# Fitting an antibody to a DUF1971 protein, side chain by side chain

A lysine sits on a loop of our target, a DUF1971 domain-containing protein from Alphaproteobacteria. In the starting antibody Fv, both variable domains met it: VH with a salt bridge, VL with an aromatic ring and a backbone hydrogen bond.

Target sequence: MLNTFPNNLVRYSETSVFNEDTVPEGLQRNHKTKPGVWAKAVVTRGSIDYILEDTPEDVLRVDAGNFALIEPEVPHHVRVTGEVTFQLEFYRAQNT

Starting design: VH: QVQLQESGPGLVKPSQTLSLTCSFSGFSDSFSSIDIGWIRQPSGKGLEWLAHIDSSGMTDYNPSLKSRLTISKDTSKNQVSLKITSVTAADTAVYFCAREVPYISAFLDWGQGTLVTVSS VL: DIQMTQSTSSLSASVGDRVTITCRASQDIRYFLSWYQQKPGKAVKLLIYYDDRLNSGVPSRFSGSGSGTDYTLTISSLQQEDFATYFCLQTSGFSSTFGQGTKLEIK

The predicted pose of the binder on its target:
């Protein structure tokens, strides 16, 4: 069961809005966020597939109006199979 | 396309505070947020990461230098500043600013560097 | 604090040689190793990120390999413009660390 998004996170960074032609190759290959960094892949048109490298058979399809929650240090990739509009938002705990 | 430029005092006397500014421009829609790090290089030596500030204003510092460093940003001027207090000759170096891209976790764009000499 | 070691400080080679430069981390940094090229008078250039991903515009003769704590930058056929100093960097946390650098000199 996926844990809830922690209450003490703030959005500290974001990407431009991507489409099927502009999505970075690096997002579509195995990668992960740094320790303590959460992300949301927010879809506004079309869909993406969000795939965990440890369970690649469990494809999460994320449709417009929804997001994939990306937990710290979890190896994953995004797969784009059609027209899409989405953006990444990055979150970390506010600290001193 | 993306441009960063350091400016600094050139010469600073020991025990004073060194102040540096990184000015940045030329960003496209693909880079909606700016994470800036400072790196220095003493003559004939390697690169040393000093500090980082993200687009939300959160900061991180090299632990060995943290007590002497302050990084800040002025979003209205597209500038990031670094201060180093109580400087010594060991702080003589070329100082670079560079943009870190979160989704690649690497410094993609670098300034040309500015030399700062600490001398009496 | 994660330490990065480039045990070779300088390396002499000829045009056409295959060159390898190594970098070792004090702990597992997989996914967070990048390589940089520095030449006098030029901005530092990102070559490789995420251990083995070639940055856009970097010639295909450059490649990265390794995992965990041991990483290698390879130049498959050295060109005149490749004589430079090469640095590895870890970014696995919010505190980053460079290796000491390896200067690649013409023989």

A script chose the substitutions, applying each step to the best design so far, called the parent. All structures and binding effects here came from computation, not measurement. Binder residues are marked VH or VL and numbered sequentially along each chain; unmarked residues belong to the target.

## 1. VH Asp60→Leu / VL Tyr50→Phe

VH Asp60, in CDR-H2, formed a salt bridge with Arg92, while VL Tyr50, in CDR-L2, rested against His31. The prediction for this pair: a far worse binder. No reliable pose emerged. Losing either the charge or the hydroxyl could have been responsible.

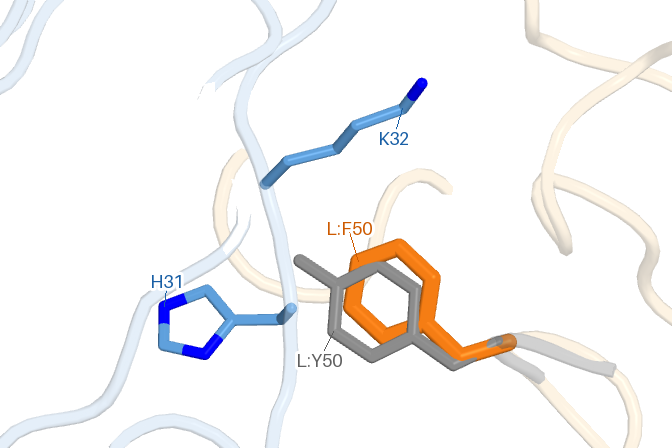
VL Tyr50→Phe near His31 and Lys32, overlaid on the parent's pose, with the old side chain gray, the new one orange and target residues blue. In every panel, a dashed line is a polar contact in that particular model; only those that persist from model to model count as bonds in the text.

## 2. VH Ser33→Thr

VH Ser33, in CDR-H1, only grazed Ser13 and Glu14. The modelled complex with threonine was likely no different in strength from the parent's. The new side chain leaned on Glu14, apparently too small a gain to matter.

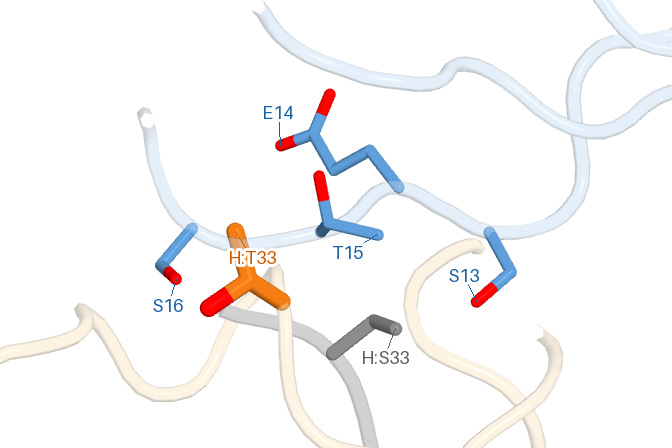
VH Ser33→Thr beside Ser13, Glu14, Thr15 and Ser16.

## 3. VL Gly93→Thr

VL Gly93, in CDR-L3, hydrogen-bonded to Lys34 through its backbone. With threonine there, predicted affinity rose, and the variant became the parent.

That bond survived, and the backbone of VL Thr91 also engaged Lys34, although VH Glu100 lost its salt bridge to the lysine. Threonine is less flexible than glycine, so it may have steadied the loop in a useful shape.

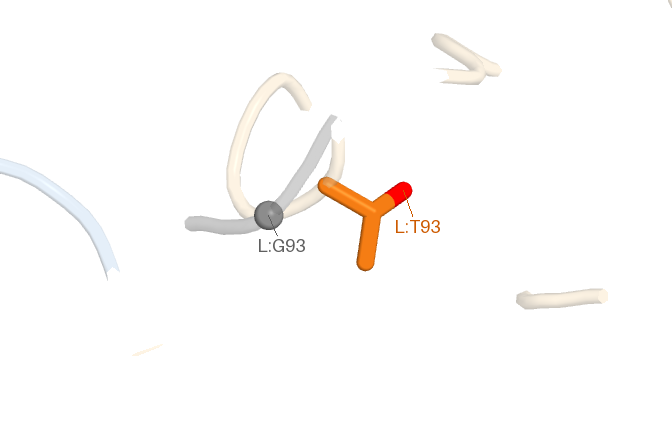
VL Gly93→Thr, with no target residue near enough to draw.

## 4. VH Ser33→Arg

In the new parent, VH Ser33 hydrogen-bonded to Ser13 and the backbone of Glu14. Judged against that parent, the arginine variant's predicted hold was neither firmer nor looser. Arginine lay against Glu14 and formed a salt bridge with it, but the serine's bonds vanished and VH Tyr103 left Phe90, perhaps cancelling the gain.

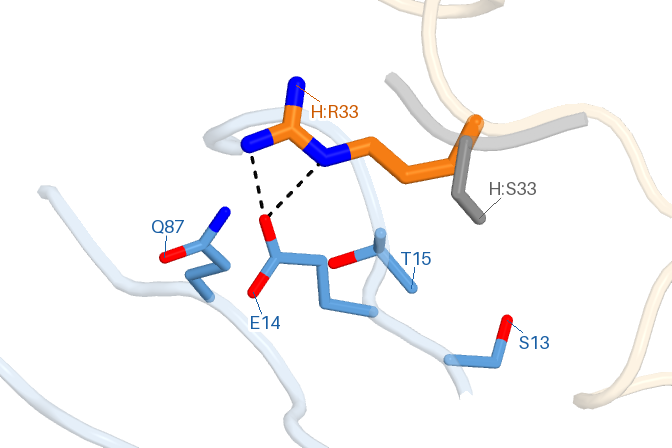
VH Ser33→Arg with Ser13, Glu14, Thr15 and Gln87.

## 5. VL Tyr50→Leu / VL Ser92→Glu

VL Tyr50 lay against His31 and Lys32, and VL Ser92, in CDR-L3, skimmed Lys34 and Pro35. The computed verdict: a much worse binder. Without a dependable pose, the cost of removing the ring could not be told from that of adding a charge.

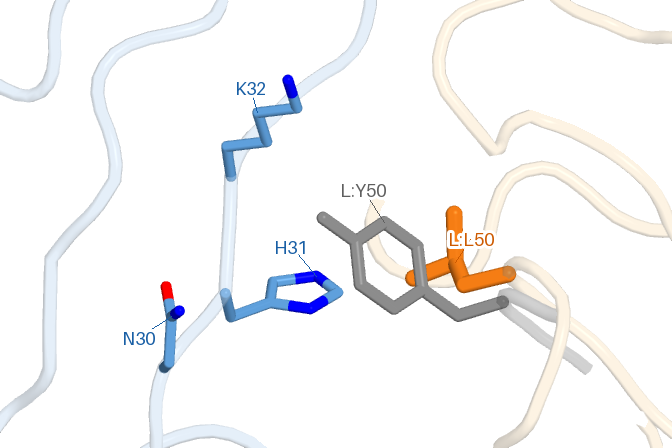
VL Tyr50→Leu near Asn30, His31 and Lys32.

## 6. VH Ser33→Thr / VH Pro102→Val

VH Ser33 still bonded to Ser13 and Glu14, while VH Pro102, in CDR-H3, sat against Ser13 and Phe90. The complex bearing both substitutions was predicted to be tighter, and both were carried forward.

Threonine touched Glu14, valine kept the Phe90 contact, and VH Met58 parted from Val10. Threonine alone had been neutral on an earlier parent, which hints that branched, nonpolar valine suited Phe90, but valine was never tried alone.

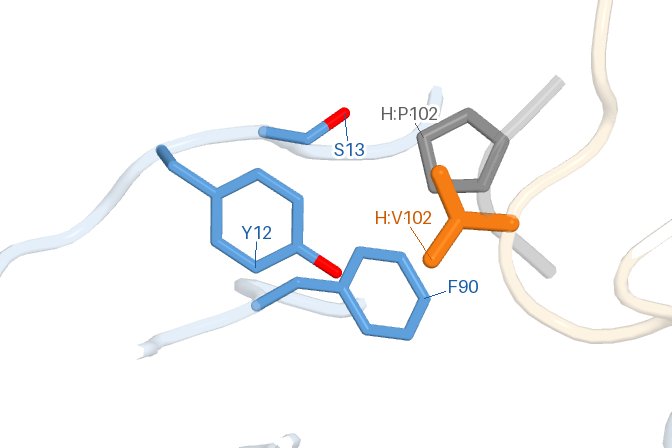
VH Pro102→Val beside Tyr12, Ser13 and Phe90.

## 7. VH Ser105→Asp

VH Ser105, in CDR-H3, scarcely reached Lys34. Aspartate took its place, and computed affinity rose, giving a new parent.

The carboxylate formed a salt bridge with Lys34, plausibly supplying the charge partner lost in step 3. Elsewhere, VH Asp54 regained a salt bridge with Arg92, and VH Val102 settled against Tyr12 and Ser13.

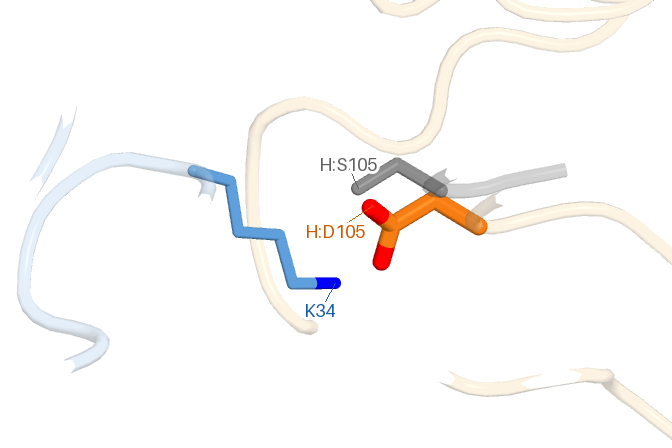
VH Ser105→Asp with Lys34.

## 8. VH Asp54→Tyr

VH Asp54, in CDR-H2, touched Tyr12 as well as pairing with Arg92. Compared with the parent, the tyrosine variant's modelled hold was firmer, and the substitution was kept.

Tyrosine gave up the salt bridge and lay against Tyr12. VH Thr33 gained contact with Ser16, while VH Val102 lost Ser13. A broad ring against the target's own ring was probably worth more here than the charge.

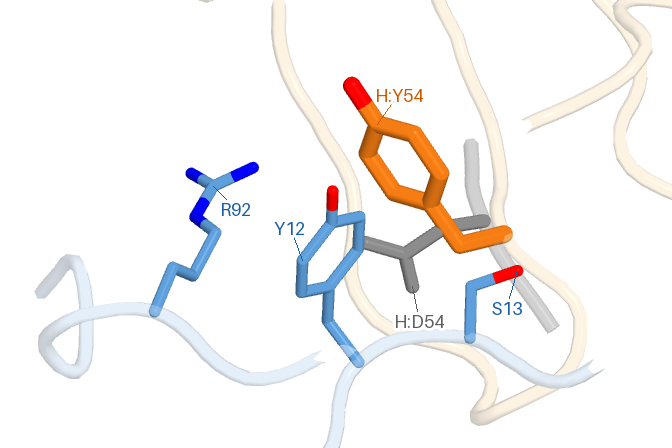
VH Asp54→Tyr near Tyr12, Ser13 and Arg92.

## 9. VL Thr91→Ala / VL Ser96→Phe

In CDR-L3, VL Thr91 bonded to Lys34 through its backbone, and VL Ser96 had no consistent target contact. The prediction: no change in binding. Alanine kept the bond, which uses no side-chain atoms, and phenylalanine merely brushed Lys34, so its ring seemingly added little.

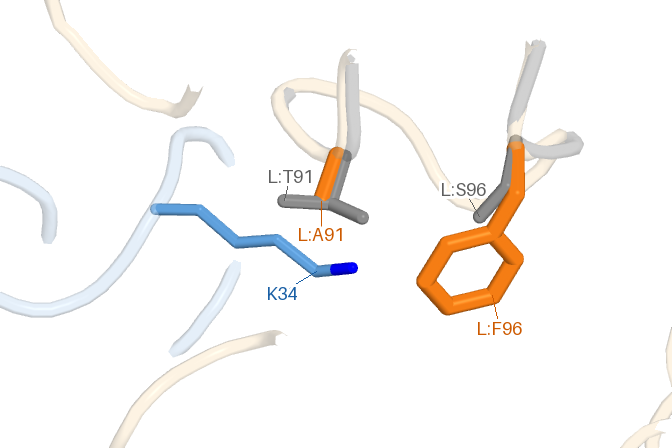
VL Thr91→Ala / VL Ser96→Phe around Lys34.

## 10. VH Met58→Ile

VH Met58, in CDR-H2, lay across Tyr12 and Arg92. The isoleucine complex was expected to be about as tight as the parent's. Isoleucine kept Tyr12 and exchanged Arg92 for Val10, apparently an even trade.

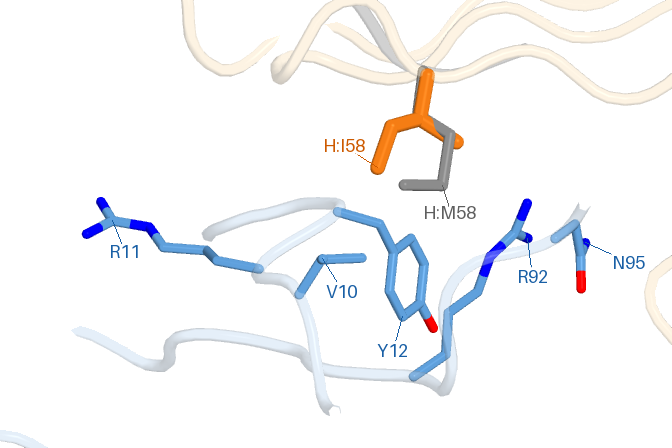
VH Met58→Ile among Val10, Arg11, Tyr12, Arg92 and Asn95.

## 11. VH Asp29→Gly

VH Asp29, in CDR-H1, touched Ser16 and hydrogen-bonded to it. With the side chain removed, predicted affinity held steady. Glycine hardly reached Ser16, and VH Thr33 lost that residue too. Water may have replaced the missing bond at little cost.

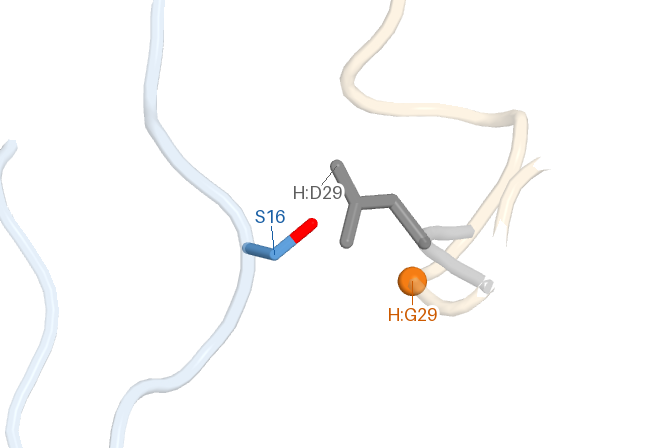
VH Asp29→Gly beside Ser16.

## 12. VH Asp29→Gly / VL Arg53→Ser

VH Asp29 bonded to Ser16, while VL Arg53, in CDR-L2, bonded to the Asn30 backbone near the like charge of Arg29. Against the parent, this variant's computed grip was neither stronger nor weaker. Both bonds went, leaving faint contacts with Ser16 and Arg29. Relief from repulsion may have offset the loss.

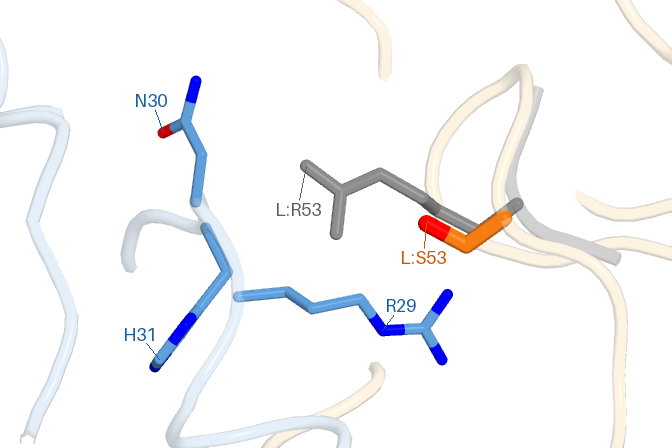
VL Arg53→Ser near Arg29, Asn30 and His31.

## 13. VH Val102→Ser / VH Asp105→Met

VH Val102 nestled against Tyr12 and Phe90, and VH Asp105 paired with Lys34. The modelled result: a worse binder.

Serine hydrogen-bonded to Ser13 and kept Phe90 but not Tyr12. Methionine touched Lys34 without balancing its charge, and VH Tyr103 lost its backbone bond to His31. The missing salt bridge and reduced nonpolar contact are both plausible causes.

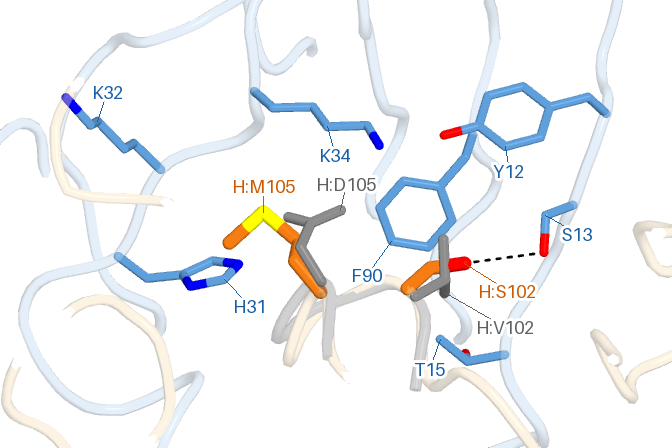
VH Val102→Ser / VH Asp105→Met with target residues including Tyr12, Ser13, Lys34 and Phe90.

## 14. VH Tyr54→His

VH Tyr54 rested on Tyr12. The modelled complex bearing histidine was likely no tighter or looser than the parent's. Histidine preserved that contact, supporting the idea that a ring mattered more here than tyrosine's hydroxyl.

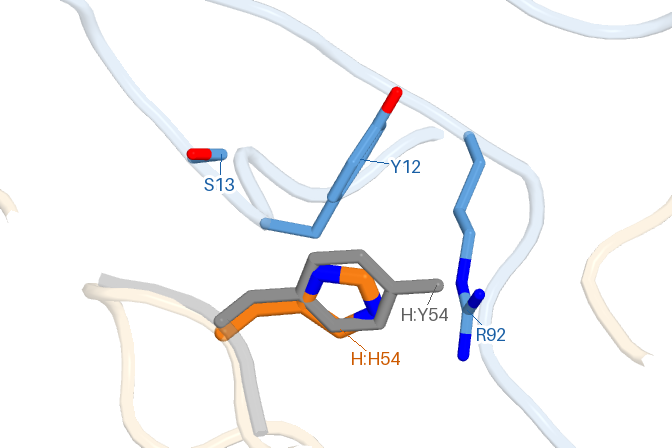
VH Tyr54→His near Tyr12, Ser13 and Arg92.

## 15. VL Tyr49→Asp

VL Tyr49, a framework residue, hydrogen-bonded to Arg29. Aspartate replaced it, and expected affinity stayed level. Despite its opposite charge, aspartate only grazed Arg29. VL Arg53 gained contact with Arg29 and a bond to the Gly26 backbone, possibly compensating.

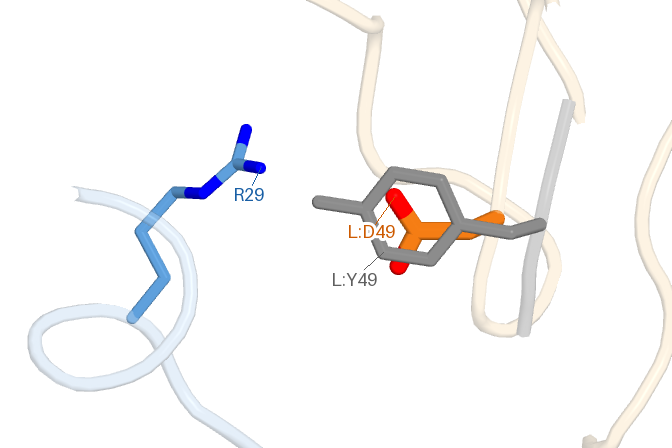
VL Tyr49→Asp beside Arg29.

## 16. VH Asp35→Phe

VH Asp35, in CDR-H1, hydrogen-bonded to Ser13. Judged against the parent, the phenylalanine variant's predicted hold was looser.

The ring touched Ser13 but could not replace the bond. VH Ser55 also lost its bond to the Glu14 backbone, and VH Tyr103 its bond to His31, suggesting that the bulk disturbed neighbouring loops.

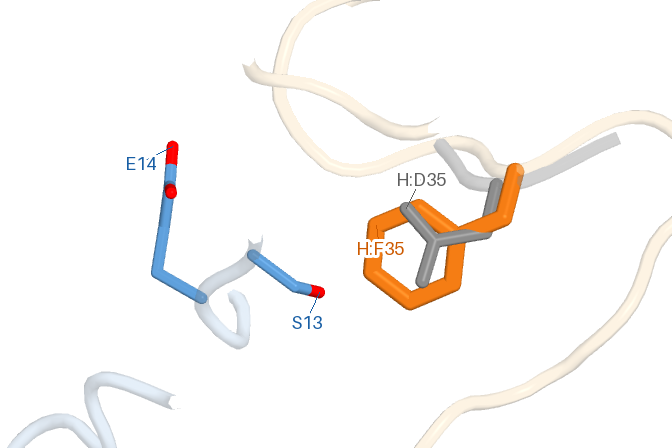
VH Asp35→Phe with Ser13 and Glu14.

## 17. VH Val102→Thr / VL Phe32→Ala

VH Val102 touched Tyr12 and Phe90, while VL Phe32, in CDR-L1, covered the stretch from Lys32 to Pro35. The prediction: a far worse binder.

Alanine made no lasting contact. Threonine kept Phe90 and bonded to Ser13 but lost Tyr12, and VH Asp29 came away from Ser16. Stripping the ring from the lysine's loop seems a likely cause, though a polar side chain at VH 102 may have contributed.

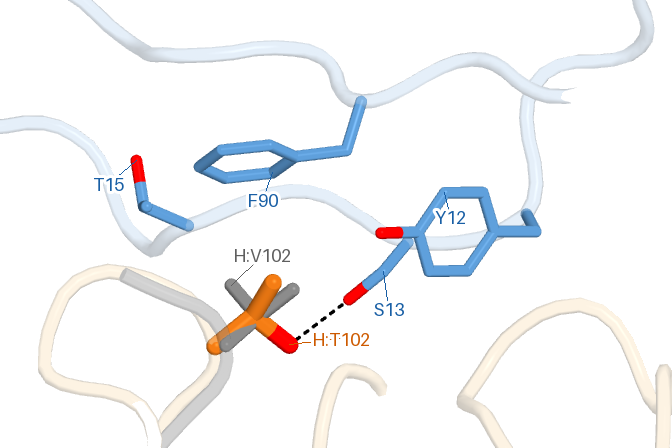
VH Val102→Thr among Tyr12, Ser13, Thr15 and Phe90.

## 18. VH Met58→Ser

VH Met58 still spanned Tyr12 and Arg92. The serine complex was computed to be about as tight as the parent's. Serine touched Tyr12 and hydrogen-bonded to Arg92, so a polar contact apparently stood in for the lost bulk.

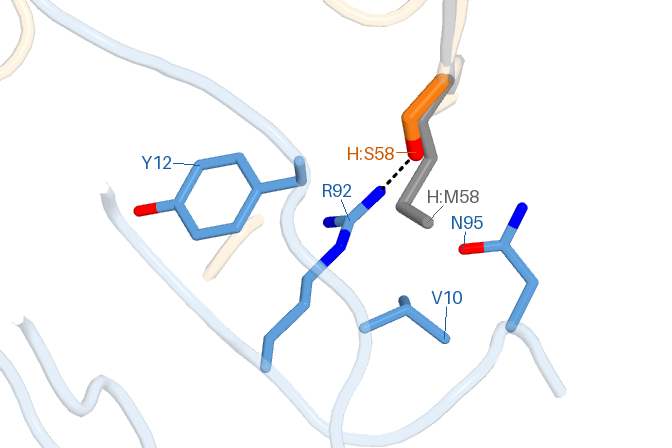
VH Met58→Ser near Val10, Tyr12, Arg92 and Asn95.

## What this target wants

The best design came from step 8 and was predicted to bind far better than the start. It carried VH Ser33→Thr / Asp54→Tyr / Pro102→Val / Ser105→Asp and VL Gly93→Thr.

Final design: VH: QVQLQESGPGLVKPSQTLSLTCSFSGFSDSFSTIDIGWIRQPSGKGLEWLAHIYSSGMTDYNPSLKSRLTISKDTSKNQVSLKITSVTAADTAVYFCAREVVYIDAFLDWGQGTLVTVSS VL: DIQMTQSTSSLSASVGDRVTITCRASQDIRYFLSWYQQKPGKAVKLLIYYDDRLNSGVPSRFSGSGSGTDYTLTISSLQQEDFATYFCLQTSTFSSTFGQGTKLEIK

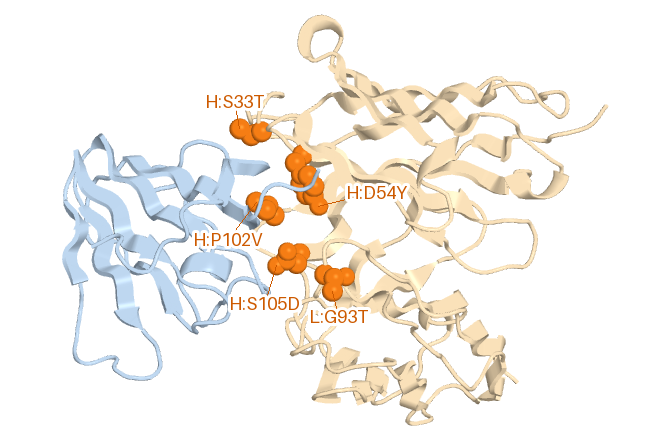
The final complex, with the target pale blue, the binder pale orange and the substituted side chains as orange spheres.

The predictions favor surrounding Lys34 with an aspartate at VH 105 and backbone hydrogen bonds from VL 91 and VL 93, with threonine preferred to glycine at the latter. On the strands, they favor a ring at VH 54 against Tyr12, a small polar partner for Ser13 at VH 35, and probably valine at VH 102 against Phe90.

They also favor keeping VL Phe32 and VL Tyr50 along the lysine's loop and VH Asp60 opposite Arg92, although each was changed only in a pair. VH 29, VH 33, VH 58 and VL 49 tolerated substitution, and a new salt bridge to Glu14 brought no predicted gain. The changes to avoid are a bulky ring at VH 35 and, on the evidence of paired substitutions, a polar residue at VH 102 or the removal of the acid or aromatic ring beside Lys34.